# Nanobody variants against a schistosome dynein light chain

The target, a dynein light chain from Schistosomatidae: MSFGKAVVKNADMEPVMQEDAVQIAAVAREKYEVDKDIATYIKQHFDRKYGRTWHCIVGKQYGSDVSHEERSFIYFFLGDRAILLYKSG

The starting nanobody (VHH): EVQLVESGGGLVQPGGSLRLSCAASGFDFDYYFMSWVRQAPGKGLEWVATIYSLGDVIDYVDSVKGRFTISRDNAKKSLYLQMNSLRAEDTAVYYCARIELLDGGKDYRGQGTLVTVSS

In silico complex, binder last:
């Protein structure tokens, strides 16, 4: 099933890194049904590839306010899930 | 740099078969959905088939269902299209494409491989 294109709502992140984020999110949604497992998969990929420490939140409906490092923040929708991914630590 | 190199095209009679291959390099192939698209002479691009990263979700354009099979080998970084029961209307340049999920992202395609189905 196609998720369609990701809809980026807000980003402070290089375009290549944004594409990586949406792609790993698509893989995570292909592999897992539980939002926490999806978030864990995305976060662990980013920690390994771009260094610690990343945080990821996945859900249908939530508010958020976070502080993040420069060039290390993306908030996007993939299908019916909102995905927040950022580096802080 | 991203590279996609298609091969396996040629001249075949109606009813024949061909297997197309695409060698991918310069990116994490395992993380991308992949497609075949084709362009018949004088026509626009037509989507043919898509395969998800794990190979578990596959979709085809109606005109090729039951005749074409898309597959991938993530260990070899390769995408395939098995084309059976070929018809004259399948004549086209076939392109391997990496699916971009960012809205407005650029498509990556190879140079294509020509398939000609003719008596």
């Amino acid at each position: 099933m196609s998720f369609g294109k990701a809809v980026v709502k807000n980003a402070d992140m290089e375009p290549v890194m944004q594409e990586d984020a949406v792609q790993i999110a698509a893989v995570a949604r292909e592999k897992y049904e539980v939002d926490k497992d999806i978030a864990t998969y995305i976060k662990q990929h980013f920690d390994r590839k771009y260094g610690r420490t990343w945080h990821c939140i996945v859900g249908k409906q939530y508010g958020s306010d976070v502080s993040h490092e420069e060039r290390s923040f993306i908030y996007f929708f993939l299908g019916d899930r909102a995905i927040l991914l950022y580096k802080s630590g | 740099e991203v590279q996609l190199v298609e091969s396996g095209g040629g001249l075949v009679q109606p009813g024949g078969s061909l297997r197309l291959s695409c060698a991918a390099s310069g990116f994490d192939f395992d993380y991308y959905f992949m497609s075949w698209v084709r362009q018949a002479p004088g026509k626009g691009l037509e989507w043919v088939a898509t395969i998800y990263s794990l190979g578990d979700v596959i979709d085809y354009v109606d005109s090729v269902k039951g005749r074409f099979t898309i597959s991938r080998d993530n260990a070899k970084k390769s995408l395939y299209l098995q084309m059976n029961s070929l018809r004259a209307e399948d004549t086209a340049v076939y392109y391997c494409a990496r699916i971009e999920l960012l809205d407005g992202g650029k498509d990556y395609r190879g140079q294509g491989t020509l398939v000609t189905v003719s008596s």

Numbering runs sequentially along each chain, without an antibody scheme. All structures are modelled, and every effect described rests on a computed assessment of the interface rather than an experiment.

In the starting complex, the binder's CDR1 loop lies against target Gln23, Ile24, Ala26, Val27 and His45 and forms a salt bridge to target Lys49. CDR2 gathers around target Glu30. CDR3 hydrogen-bonds to target Lys5 and Ala6 and covers the helical surface around target Glu19 and Val22. Each mutant is built from, and compared with, the running best, initially this starting design.

## p.Ser53Asp

With aspartate replacing Ser53 in CDR2, predicted binding is essentially unchanged. The serine's backbone hydrogen-bonds to target Glu30, whereas the aspartate has no lasting partner. The binder shifts, losing some CDR1 packing while its Tyr52 gains a hydrogen bond to target His45. These changes may offset one another, and the mutation is not kept.

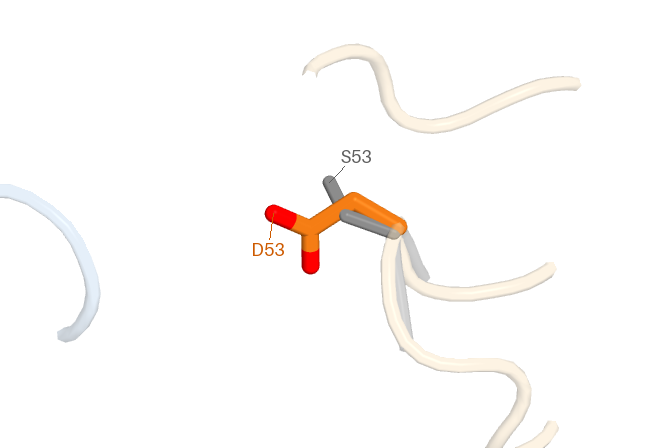
Binder p.Ser53Asp, with the old binder overlaid on the new pose, the old side chain gray and the new orange; target residues, blue in close-ups, are too distant to appear here. Throughout, dashed lines are the polar contacts of just the one model drawn; the discussion ignores those that don't recur across predictions.

## p.Glu100Ser

Serine in place of Glu100 in CDR3 is predicted to be helpful. The glutamate sits near target Glu19, another negative charge. Serine hydrogen-bonds to that residue and preserves the backbone bond to target Lys5, probably turning a repulsion into an attraction. This mutant becomes the running best.

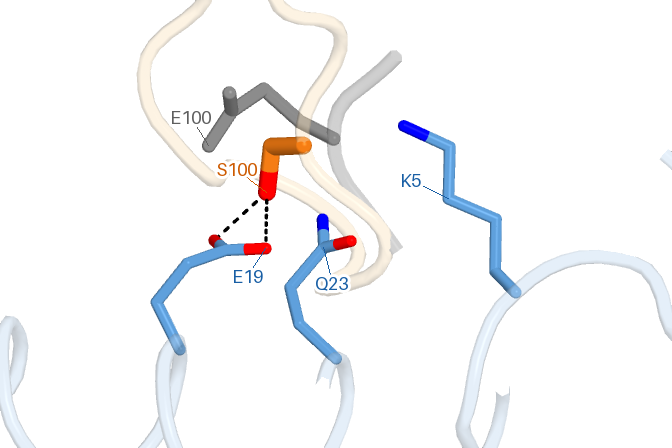
Binder p.Glu100Ser with target Lys5, Glu19 and Gln23.

## p.Asp107Ile

When Asp107 in CDR3 becomes isoleucine, predicted affinity falls sharply. Neither side chain consistently touches the target, yet the binder moves and its Asp28 loses the salt bridge to target Lys49. Direct contacts offer no explanation, though the aspartate may support the loop's shape.

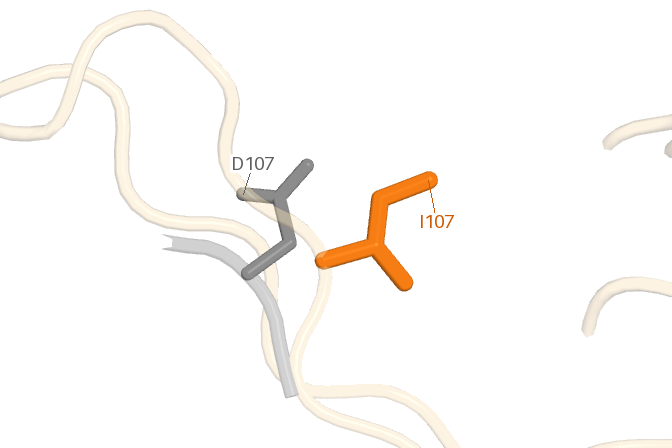
Binder p.Asp107Ile, old binder overlaid on the new pose, with no target residue in range.

## p.Leu102Ser

Changing Leu102 in CDR3 to serine is expected to reduce affinity. Leucine rests against target Gln18, Glu19 and Val22, while serine offers only a hydrogen bond to Glu19. That bond apparently cannot make up for the lost nonpolar contact.

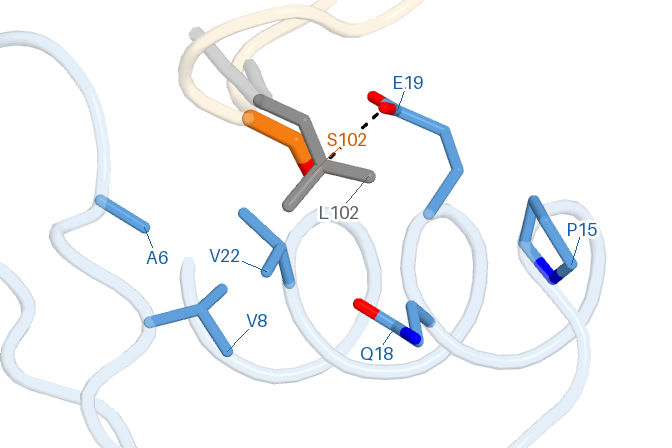
Binder p.Leu102Ser beside target Gln18, Glu19 and Val22.

## p.Tyr52Lys

With lysine replacing Tyr52 in CDR2, predicted binding is improved. Lysine gives up the tyrosine's hydrogen bond to target Ser2 but stays against target Glu30, to which binder Ser53 now makes a side-chain hydrogen bond. No salt bridge appears, so the gain may reflect local adjustment once the ring is gone. The mutation joins p.Glu100Ser in the running best.

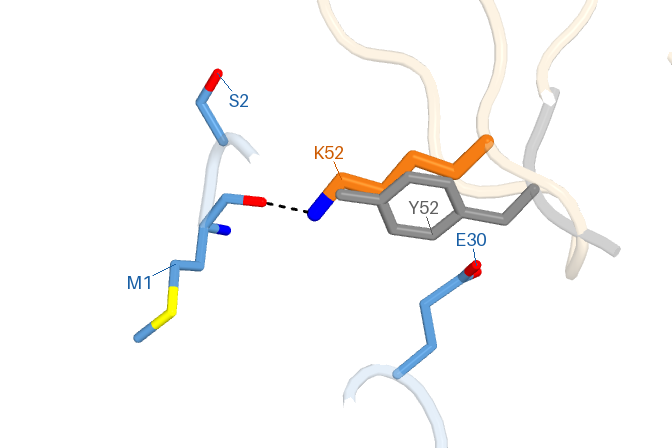
Binder p.Tyr52Lys with target Met1, Ser2 and Glu30.

## p.Ser53Asp alongside Lys52

In this background, aspartate at binder position 53 is predicted to be very harmful. It removes the serine's side-chain hydrogen bond to target Glu30 without finding a steady contact, and binder Leu54 loses its backbone bond to the same glutamate. The mutation was harmless earlier, plausibly because the serine hydroxyl was not then engaged with the target.

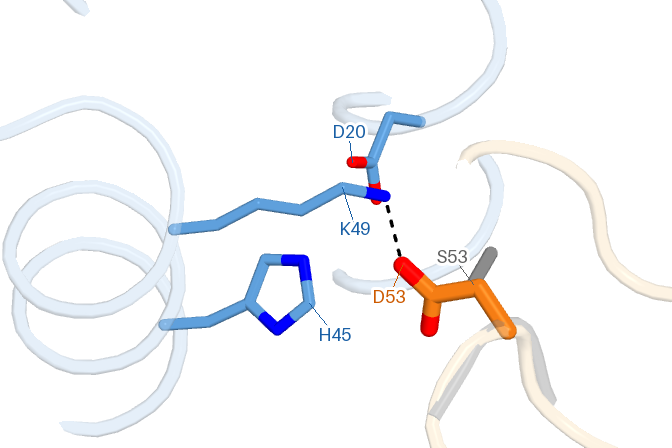
Binder p.Ser53Asp, old binder overlaid on the new pose, with target Asp20, His45 and Lys49.

## p.Asp103Glu

Lengthening Asp103 in CDR3 to glutamate leaves predicted binding about the same. Aspartate only grazes target Lys5 and Ala6, and glutamate forms a main-chain hydrogen bond with Ala6. The added bond brings no evident advantage, so Asp103 stays.

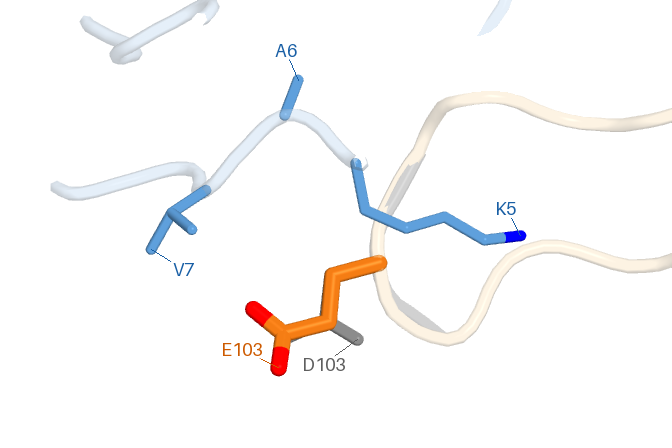
Binder p.Asp103Glu with target Lys5, Ala6 and Val7.

## p.Ile99Asp

Predicted affinity falls when Ile99 in CDR3 becomes aspartate. Isoleucine makes only marginal contact with target Gln23, to which the aspartate's backbone hydrogen-bonds, but binder Ser53 loses its bond to target Glu30. The cost may be indirect, with a charge unsettling loops that a nonpolar side chain supports.

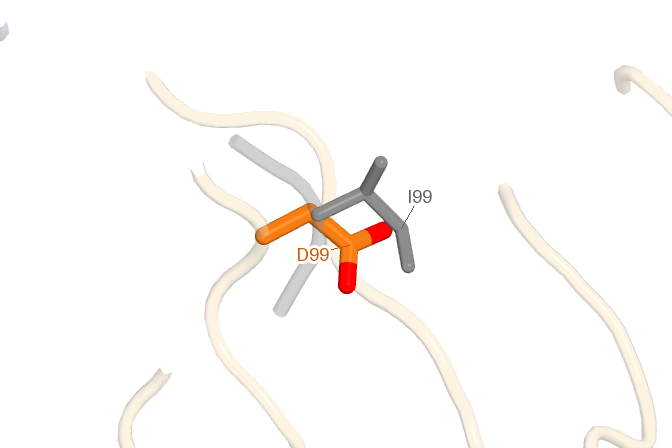
Binder p.Ile99Asp, with no target residue near enough to show.

## p.Tyr32Arg

Arginine in place of Tyr32 in CDR1 is predicted to be harmful. Tyrosine lies against target Glu19 and Gln23. Arginine retains only Gln23, forming no salt bridge to the glutamate, and binder Ser100 loses its backbone bond to target Lys5. A flat ring seems to suit this surface better than a flexible, charged chain.

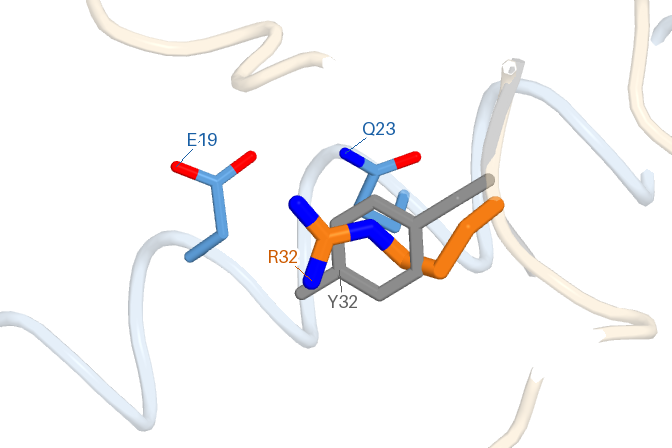
Binder p.Tyr32Arg with target Glu19 and Gln23.

## p.Ser53Asn

With asparagine at binder position 53, predicted binding is greatly reduced. The amide touches target Val27 instead of bonding to target Glu30, and binder Leu54 loses its hold on that glutamate too. Since asparagine is neutral, the similar result with aspartate in this background probably involves size and geometry, not just charge.

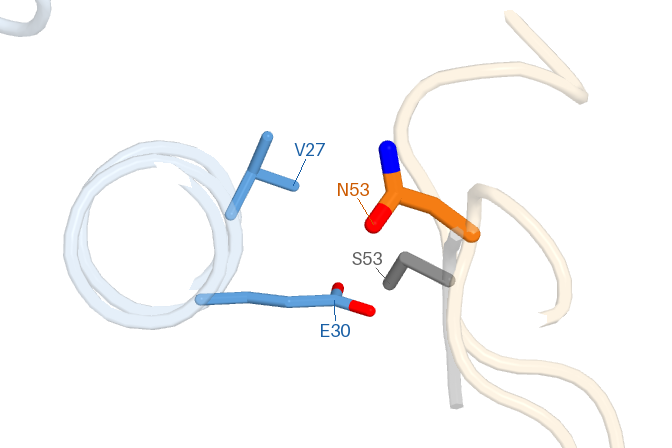
Binder p.Ser53Asn with target Val27 and Glu30.

## p.Leu54Ile

Exchanging Leu54 in CDR2 for isoleucine is expected to reduce affinity. Leucine leans on target Glu30 and Lys31 and makes a backbone hydrogen bond to Glu30. Isoleucine keeps only the packing against Glu30, suggesting that branching next to the backbone spoils the fit.

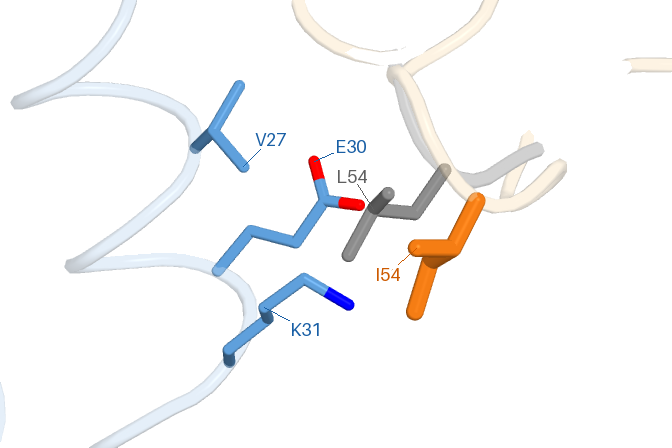
Binder p.Leu54Ile with target Val27, Glu30 and Lys31.

## p.Leu101Trp

When Leu101 in CDR3 becomes tryptophan, predicted affinity falls steeply. The main-chain bond with target Ala6 survives, and the indole reaches target Phe3, Gln23, Ala26 and Leu78, but binder Tyr32 parts from target Glu19. Despite touching more of the target, the large ring may crowd the interface.

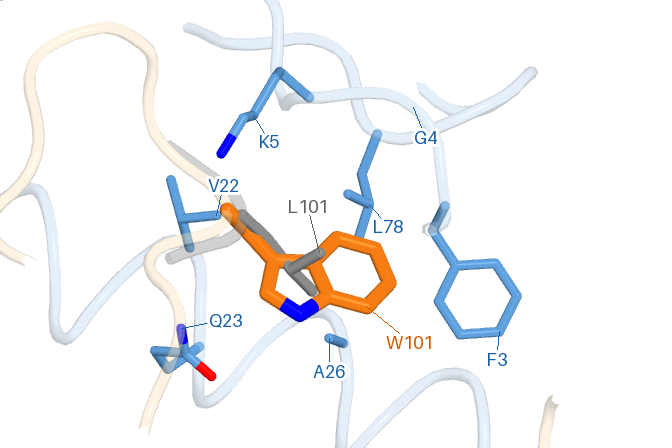
Binder p.Leu101Trp among target Phe3, Gln23, Ala26 and Leu78.

## p.Leu54Asp

Aspartate in place of binder Leu54 is predicted to be harmful. Leucine's contacts with target Glu30 and Lys31 give way to a negative charge beside Glu30. Binder Lys52 gains a salt bridge to that glutamate, apparently too little to offset the repulsion and the loss of leucine's fit.

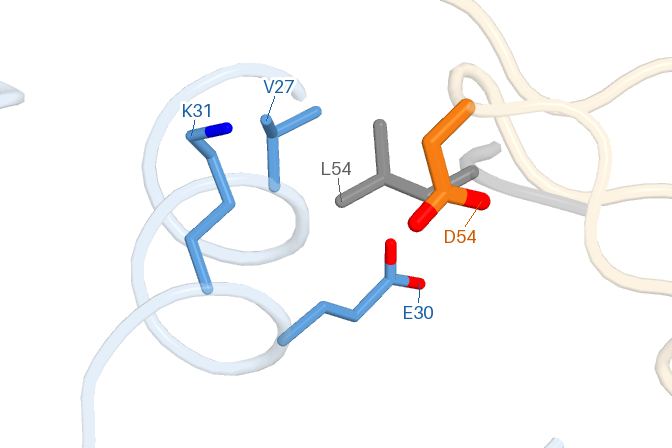
Binder p.Leu54Asp with target Val27, Glu30 and Lys31.

## p.Tyr32Leu

Replacing binder Tyr32 with leucine is expected to reduce affinity greatly. Leucine loses the ring's contact with target Glu19 and scarcely reaches target Gln23, and the binder shifts. Together with the arginine result, this suggests that tyrosine's shape matters and hydrophobicity alone is insufficient.

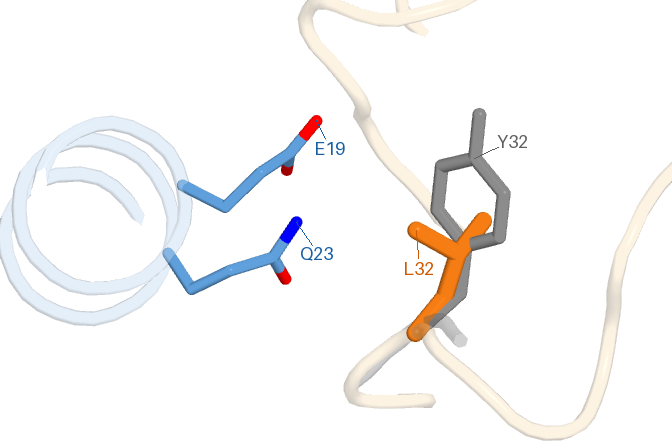
Binder p.Tyr32Leu, old binder overlaid on the new pose, with target Glu19 and Gln23.

## p.Asp28Lys

Predicted binding is reduced when Asp28 in CDR1 becomes lysine. The charge reversal removes the salt bridge to target Lys49, and the new side chain finds no stable partner. Binder Tyr31 and Tyr32 also lose packing, so the bridge may help position CDR1 in this pose.

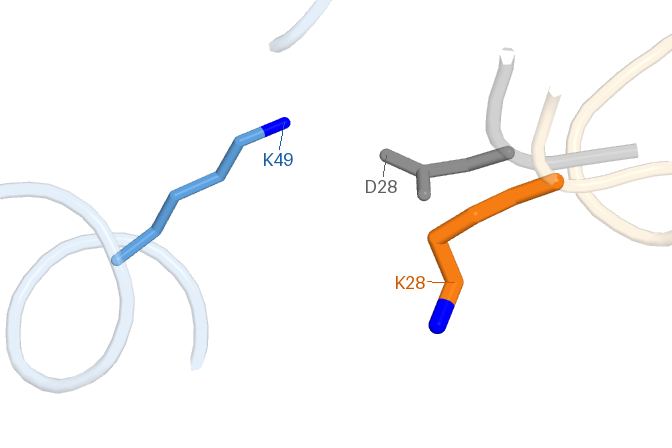
Binder p.Asp28Lys with target Lys49.

## p.Lys52Asp

When binder Lys52 becomes aspartate, predicted affinity rises. Lysine lies against target Glu30, whereas aspartate meets target His45 in a shifted pose. Binder Ser53 now hydrogen-bonds to target Asp20 and His45, and binder Asp56 pairs with target Arg48. In CDR1, Asp28 gives up its salt bridge, Asp30 bonds through its backbone to target Lys49, and Tyr31 moves onto target Val16 and Met17.

Both charges have now brought a predicted gain at position 52, so no simple charge rule applies. More likely, the acidic CDR2 suits its new surroundings near target Arg48 and Lys49. This mutant becomes the running best.

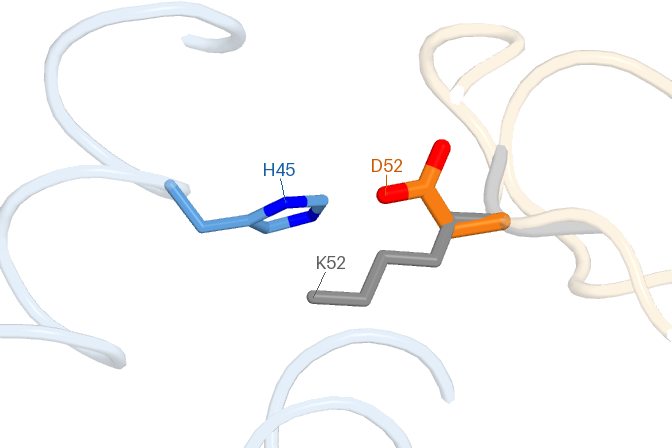
Binder p.Lys52Asp, old binder overlaid on the new pose, with target His45.

## p.Leu102Phe

Phenylalanine in place of binder Leu102 is predicted to be very harmful. The ring keeps leucine's contacts with target Gln18, Glu19 and Val22 and adds target Val8, but binder Leu101 loses a backbone hydrogen bond to target Glu19. Its rigid bulk may displace the neighbouring main chain.

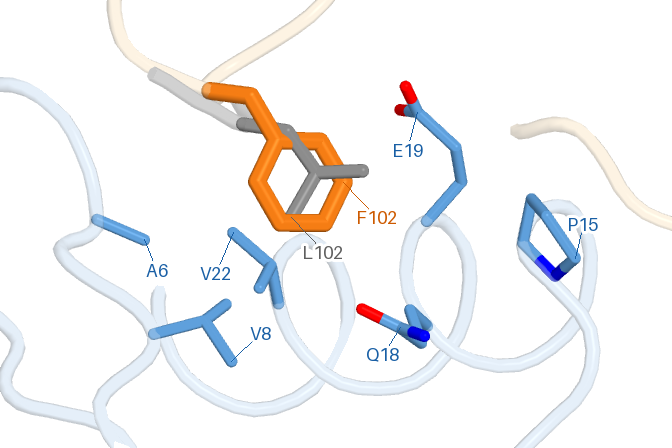
Binder p.Leu102Phe beside target Val8, Gln18, Glu19 and Val22.

## p.Leu102Met

With methionine at binder position 102, predicted binding is essentially unchanged. It touches the same target residues as phenylalanine without costing the neighbouring hydrogen bond, perhaps because a flexible chain adapts where a ring cannot. Leucine is retained.

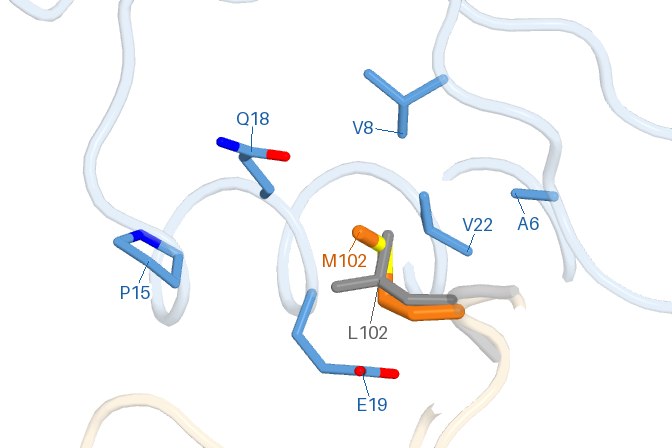
Binder p.Leu102Met beside target Val8, Gln18, Glu19 and Val22.

## The overall best: p.Tyr52Asp with p.Glu100Ser

The best design has the sequence: EVQLVESGGGLVQPGGSLRLSCAASGFDFDYYFMSWVRQAPGKGLEWVATIDSLGDVIDYVDSVKGRFTISRDNAKKSLYLQMNSLRAEDTAVYYCARISLLDGGKDYRGQGTLVTVSS

Its predicted binding is greatly improved over the start, and its interface is modelled with confidence.

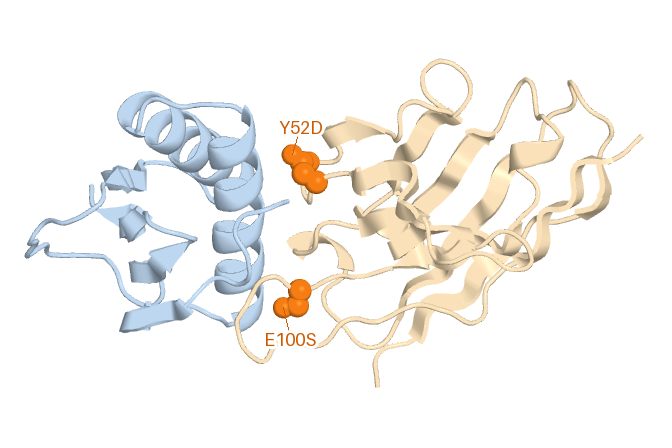
The whole complex, with the target pale blue, the binder pale orange, and binder Asp52 and Ser100 as orange spheres.

## What this target wants from a binder

In CDR3, the predictions favor backbone hydrogen bonds to target Lys5 and Ala6, with a small, neutral hydrogen-bond donor at position 100 facing target Glu19. Leucines at binder positions 101 and 102 cover the helix around target Val22. Methionine is tolerated at 102, while serine there and the aromatic replacements tried at these positions are disfavored.

In CDR1, they favor tyrosine at 32, against target Val16 and Glu19, flanked by packing from binder Tyr31 and Phe33. In CDR2, the preferred arrangement has aspartate at 52 beside target His45, a small hydroxyl at 53, leucine at 54, and Asp56 paired with target Arg48. The preferences at binder positions 28, 32, 53, 54, 99, 101 and 107 come from the earlier pose and may not all transfer.

The predictions argue against placing acids directly beside target acids, adding bulk merely to gain contacts, and treating residues with little target contact, such as binder Ile99 and Asp107, as free to change.